Engineer: A tryptophan on one of the target's helices stands out in this site, with nonpolar side chains around it and several acidic ones nearby. The target is a sugar ABC transporter substrate-binding protein from Actinomycetes, possibly just one domain of it, and the binder is a 73-residue minibinder.

The target sequence is: MMRDAVFLPLTMEAAGNCTSGLRHKAEAANRAAADCWTALVGDCDTTSRRTLILTLHDLSEATAGTVQYRRVAEAEALIDEAVREGDGEEFAEALVGYDLAVATVLSRLRSQSA

The starting binder is: SFERLLSFFKRLEKMNSKERGKFIAKLVKGLNPKEFSDEDLERAKKVANETEDLELKSFMLFLIASIEHFKAQ

The two are predicted to dock like this:
Amino acid sequence: MMRDAVFLPLTMEAAGNCTSGLRHKAEAANRAAADCWTALVGDCDTTSRRTLILTLHDLSEATAGTVQYRRVAEAEALIDEAVREGDGEEFAEALVGYDLAVATVLSRLRSQSA
Amino acid sequence: SFERLLSFFKRLEKMNSKERGKFIAKLVKGLNPKEFSDEDLERAKKVANETEDLELKSFMLFLIASIEHFKAQ
Repeated sequence: MMRDAVFLPLTMEAAGNCTSGLRHKAEAANRAAADCWTALVGDCDTTSRRTLILTLHDLSEATAGTVQYRRVAEAEALIDEAVREGDGEEFAEALVGYDLAVATVLSRLRSQSA
Repeated sequence: SFERLLSFFKRLEKMNSKERGKFIAKLVKGLNPKEFSDEDLERAKKVANETEDLELKSFMLFLIASIEHFKAQ
């Protein structure tokens, strides 16, 4: 079965009922995370870092104005540091923290409708 | 095999978040992803999706995604 692996599974699930723009940001961040993880685990290459940071920031800004935004921004910074240091162990931990924080925001956006 | 994937999940259950990141990073560096059939990976995803602890679920699915991603290369 050919499809993109899902590295932000909670966020991708929550984004399924959000706007198409938000869904596209989550998909872009997911693809960039896959590329960066490949670089960190396999043979380190810094070219994927820029794309990841840009797509994560774009997604993070969609959470602006929520009580969770500080936590999202903190997780984003931890991912950036793990990538800068070439630390795959810290990357995995930080990415899961980001996934949870963003998914929390997106789940609340779904439940605010009506 | 599917049983190996389940054993990885059982180990993740006993770890904190830092230990989980370390475990996954070390495991995937030494693992041959082609040892796992697409069927076993899909079965493991079903188990992970039944997990109520969202952080643990995300780590389980991250591990499966990593194996799928490297298998496709």

How do they meet?

Analyst: All the structures and outcomes here are computed predictions, untested by experiment. Binder helix 2 lies against the target's W37, V41, E89 and E93. Helix 4 also reaches W37, and covers target residues including F7, L10, V96 and D99.

Engineer: How does a candidate with A25S in binder helix 2 fare?

Analyst: It ranks better and becomes the best design so far. Serine touches the target's E89 just as alanine does, while binder S66 loses its packing against target W37, so the contacts don't explain the gain.

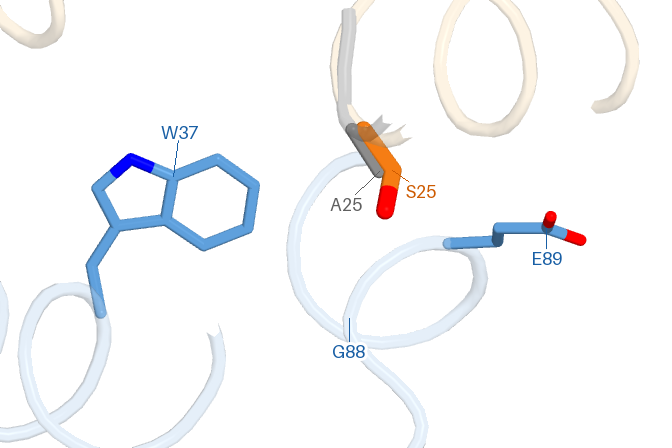
A25S, with the old side chain in gray, the new one in orange, and target W37, G88 and E89 in blue. Here and below, any dashes link polar atoms that lie close in one sampled model; the text counts only contacts that most of the models share.

Engineer: What about adding K22A+S58I, in helices 2 and 4?

Analyst: Predicted binding is greatly reduced. Binder position 22 still touches target E89. I58 adds contact with target P9 and L100 but gives up serine's hydrogen bond to D99, and binder K57 loses target L10 and its salt bridge to E13. A branched, nonpolar side chain may fit poorly beside that aspartate, though the two edits aren't separated.

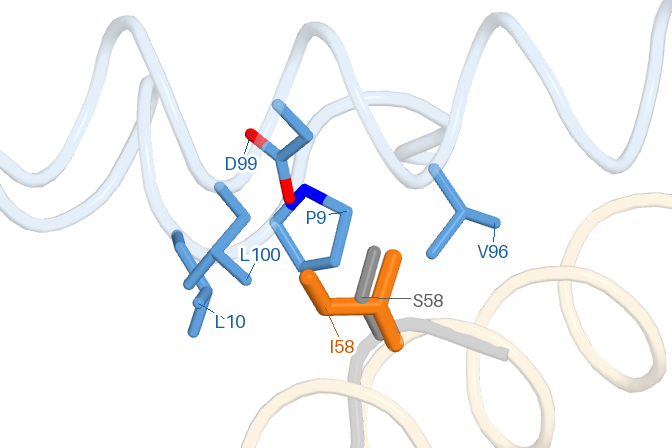
S58I with target P9, L10, V96, D99 and L100.

Engineer: And R11E+I64V, in helices 1 and 4?

Analyst: That candidate ranks better, so both edits are carried forward with S25. Neither position has steady contact with the target before or after, although binder S66 rests against target W37 again. The effect may be indirect, and neither edit can take the credit alone.

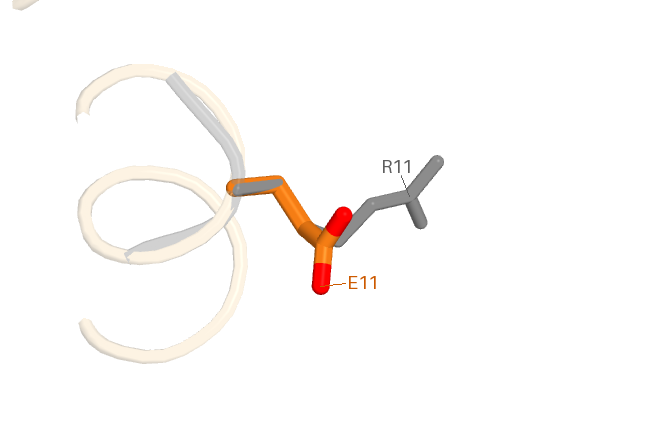
R11E, with no target residue near enough to draw.

Engineer: What does G21H do in helix 2?

Analyst: It ranks far worse. The glycine only grazes target E89, A92 and E93, and with histidine the binder can't be placed reliably. There may be too little room for a ring, but there are no dependable new contacts to judge by.

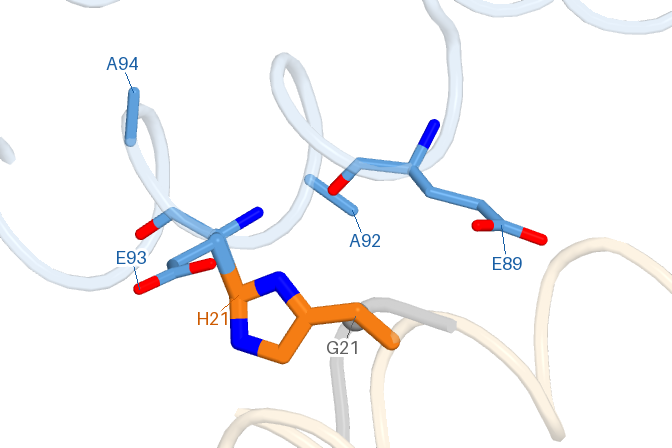
G21H with target E89, A92, E93 and A94.

Engineer: How about S25F?

Analyst: Predicted binding is improved, making this the best design so far. Where serine meets only target E89, phenylalanine also reaches W37, L40, V41 and G88, so the ring probably fills a largely nonpolar hollow. Binder K29 gains a hydrogen bond to the target's V41 backbone and binder E55 meets target L100, while binder V28 loses touch with W37.

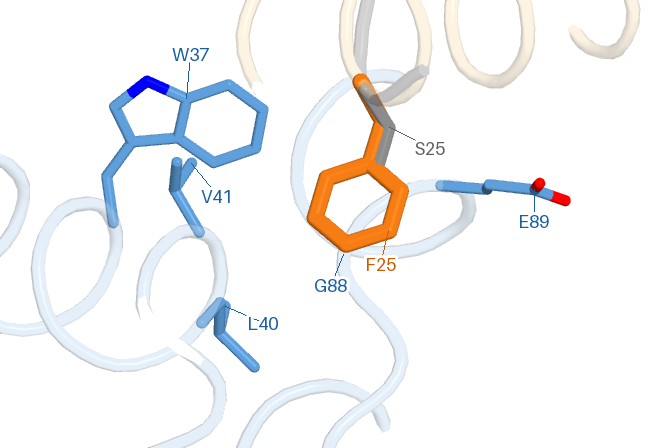
S25F with target W37, L40, V41, G88 and E89.

Engineer: What happens with F70I, near the end of helix 4?

Analyst: It ranks about the same, and F70 stays. The ring lies against target W37, T38 and V41, whereas isoleucine just brushes V41. Binder H69 picks up target A34, which may compensate, or the ring may contribute less than its contacts suggest.

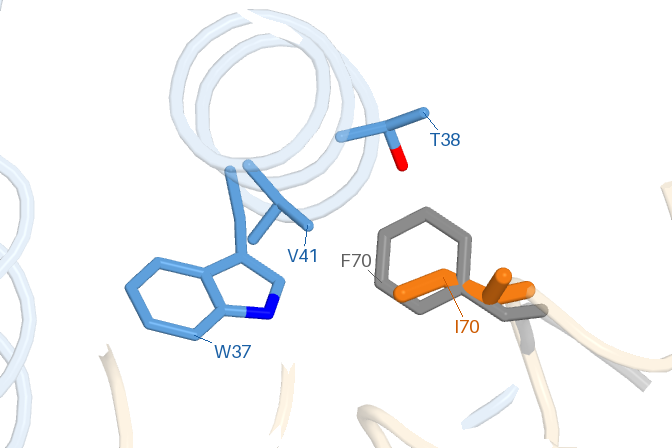
F70I with target W37, T38 and V41.

Engineer: And F25Y+S58Q?

Analyst: The pair ranks worse. Y25 keeps most of phenylalanine's contacts and hydrogen bonds to the target's L40 backbone. Q58 retains the bond to target D99, adds one to the F7 backbone and touches P9 and V96. However, binder I24, L54 and K57 lose contact with target W37, L100 and L10, respectively. The extra bulk of either edit may unseat its neighbours.

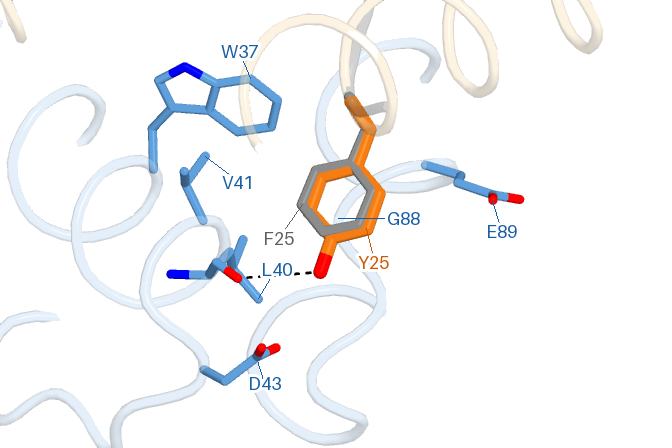
F25Y with target W37, L40, V41, D43, G88 and E89.

Engineer: What comes of S17Y in helix 2?

Analyst: Predicted binding is reduced. Tyrosine keeps serine's contact with target E93 and adds hydrogen bonds to the backbone of E93 and G97, while binder E55 loses target L100. Accommodating the ring may cost more than those bonds return.

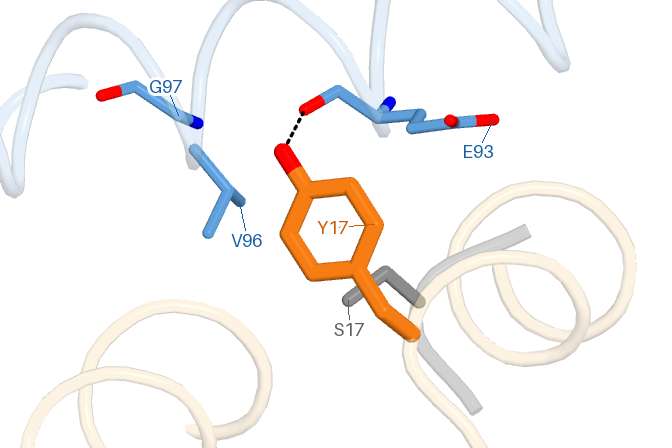
S17Y with target E93, V96 and G97.

Engineer: How does A65T, in helix 4, compare?

Analyst: It ranks level with the best design so far and isn't kept. Threonine retains alanine's contact with target F7, touches V6 and hydrogen bonds to its backbone. Such a bond replaces bonds to water, which may leave little net gain.

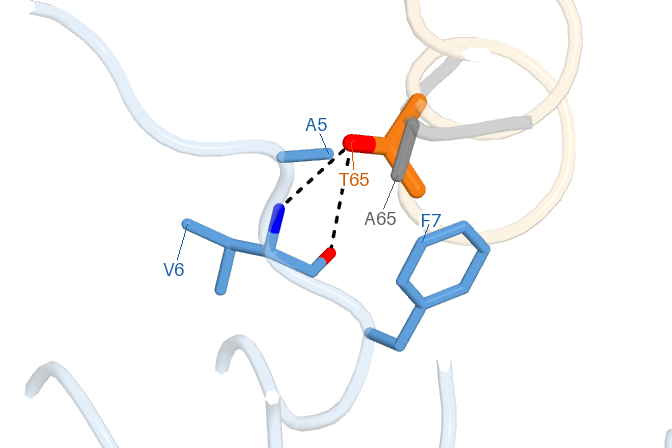
A65T with target A5, V6 and F7.

Engineer: And K18T, in helix 2?

Analyst: Predicted binding is essentially unchanged, so K18 remains. Lysine's salt bridges to target E90 and E93 give way to a hydrogen bond with E93. Charge pairs exposed to water are often worth little, which could apply here.

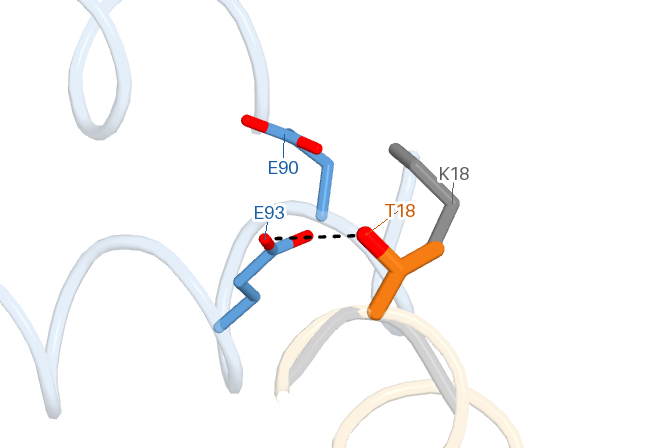
K18T with target E90 and E93.

Engineer: What does G21H do now that the binder has F25?

Analyst: Again it ranks far worse. This time histidine is placed against target E89, A92 and E93, which glycine scarcely reaches, and hydrogen bonds to E93 and the E89 backbone. But binder S17, I24 and K29 lose their packing against target E93, W37 and V41, respectively. Both candidates suggest that glycine, having no side chain, lets helix 2 sit close to the target.

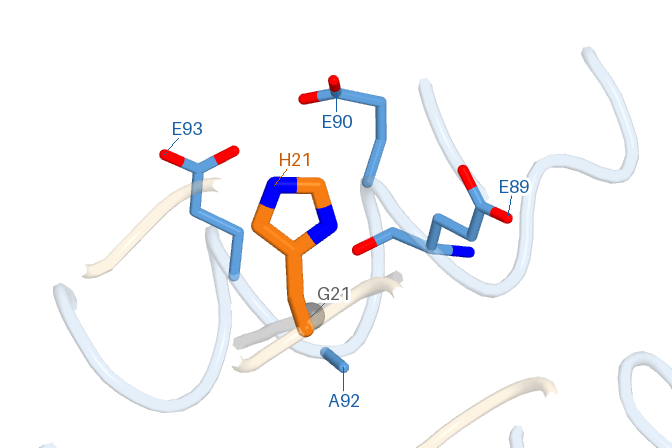
G21H with target E89, E90, A92 and E93.

Engineer: What about F59Y in helix 4?

Analyst: The ranking hardly moves, and F59 stays. Either ring lies against target E93 and V96, and the added hydroxyl finds no partner on the target.

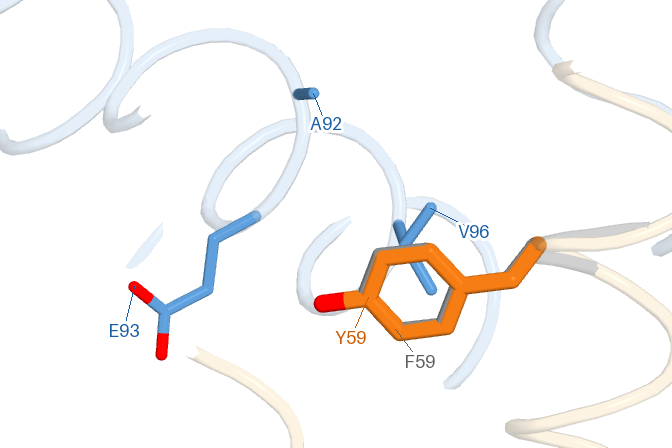
F59Y with target A92, E93 and V96.

Engineer: And S58Q+F59V?

Analyst: That candidate ranks worse. Q58 keeps target L10 and the D99 hydrogen bond while reaching P9 and V96. V59 holds on to target V96 but loses E93. Elsewhere, binder S17 gains a hydrogen bond to E93, and binder E55 loses target L100. Each candidate that enlarges binder position 58 falls behind, which suggests limited room, but each also carries another edit. Here the missing ring could matter too.

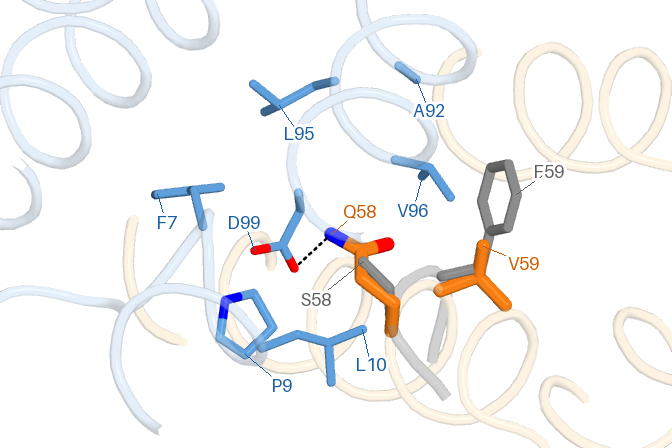
S58Q+F59V with target F7, P9, L10, A92, L95, V96 and D99.

Engineer: How does K22R+E55Q, in helices 2 and 4, fare?

Analyst: Predicted binding is about the same, and neither edit is kept. Arginine preserves lysine's positive charge and its contact with target E89. E55 rests on target L100, whereas glutamine only skims V96 and L100. New hydrogen bonds to target E93, from binder S17 and the K18 backbone, bring no evident net benefit.

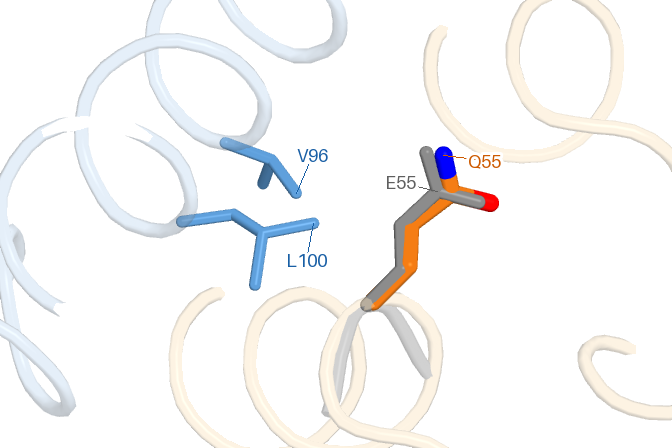
E55Q with target V96 and L100.

Engineer: What about reversing a charge in helix 1 with E11K?

Analyst: It ranks about the same, so E11 stays. Neither side chain contacts the target steadily. Since a positive charge is tolerated here, the gain from R11E+I64V may owe more to I64V, though that edit never appears alone.

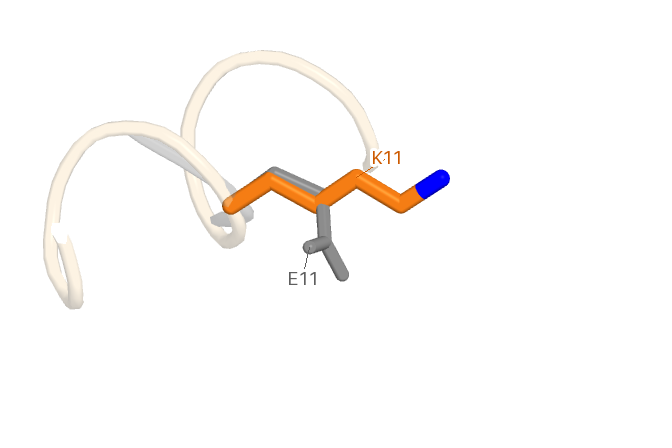
E11K, with no target residue near enough to draw.

Engineer: And K26H, in helix 2?

Analyst: Predicted binding is unchanged, and the edit is left out. Lysine makes only glancing contact with target E89, while histidine sits against it and forms a hydrogen bond. Competition from water may cancel the benefit.

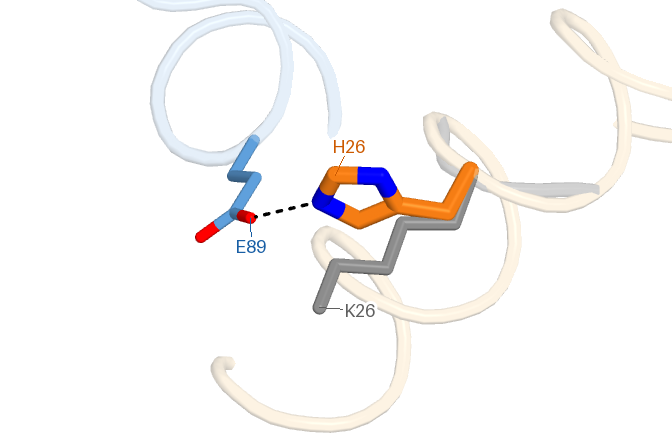
K26H with target E89.

Engineer: What does E42K do in helix 3?

Analyst: It leaves the ranking much as it is and isn't kept. Neither glutamate nor lysine has a lasting contact with the target, so the reversal has no salt bridge to make or break across the interface.

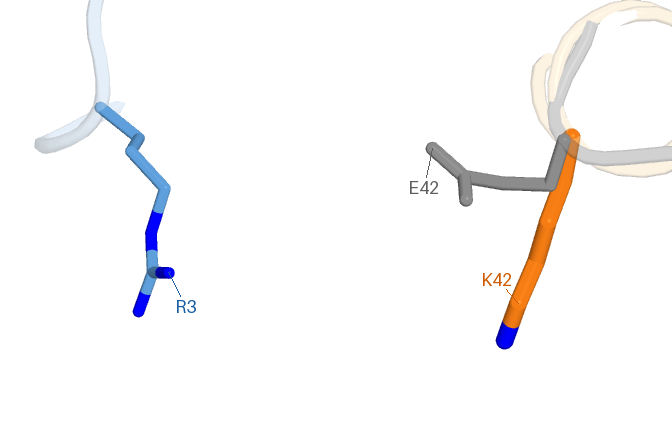
E42K with target R3.

Engineer: How about K26Y?

Analyst: This candidate also ties with the best design so far, so K26 stays. Like histidine, tyrosine turns a faint contact with target E89 into packing and a hydrogen bond. Two different rings thus suggest that closer contact here adds little.

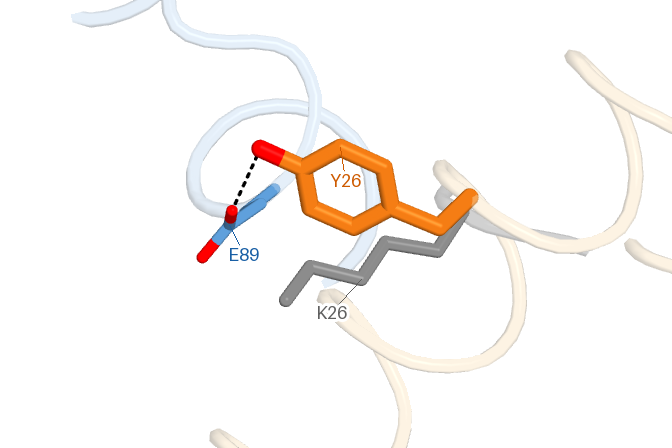
K26Y with target E89.

Engineer: And E42Q?

Analyst: Predicted binding is unchanged, and E42 remains. Glutamine, like glutamate, makes no steady contact with the target. Negative, positive and neutral side chains all rank alike, as expected for a position outside the interface.

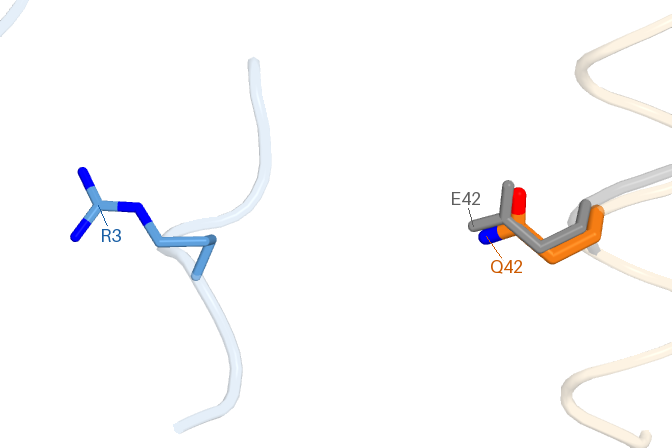
E42Q with target R3.

Engineer: Which design ranks highest overall?

Analyst: The one carrying R11E+A25F+I64V relative to the start. It ranks far better than the starting binder, and its interface is predicted with confidence.

Its sequence is: SFERLLSFFKELEKMNSKERGKFIFKLVKGLNPKEFSDEDLERAKKVANETEDLELKSFMLFLVASIEHFKAQ

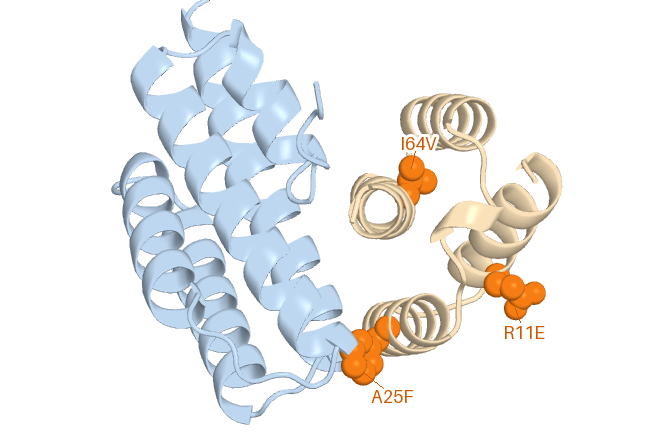
The whole final complex, with the target in pale blue, the binder in pale orange and the side chains that differ from the start as orange spheres.

Engineer: So what does this target want from a binder?

Analyst: The predictions favor nonpolar cover around the target's W37 and V41. The clearest case is binder position 25, where phenylalanine outranks serine, which in turn outranks alanine. Binder I24, V28, F62 and F70 share that patch, and S66 hydrogen bonds to W37. Of those, only F70 is varied, and isoleucine does about as well there.

They also favor small residues where the helices seem to approach closely: glycine at binder position 21, serine at 17 and, less certainly, serine at 58, bonded to target D99. At binder position 59, either phenylalanine or tyrosine suits target E93 and V96. Away from the interface, E11 and V64 are favored as a pair.

The edits to avoid are histidine at 21, tyrosine at 17 and probably extra bulk at 58. Added hydrogen bonds at binder positions 26 and 65, or changes of charge at 11, 18 and 42, leave predicted binding about the same. On these predictions, a larger side chain pays where it fills nonpolar space beside the tryptophan and lets the rest of the interface stay seated.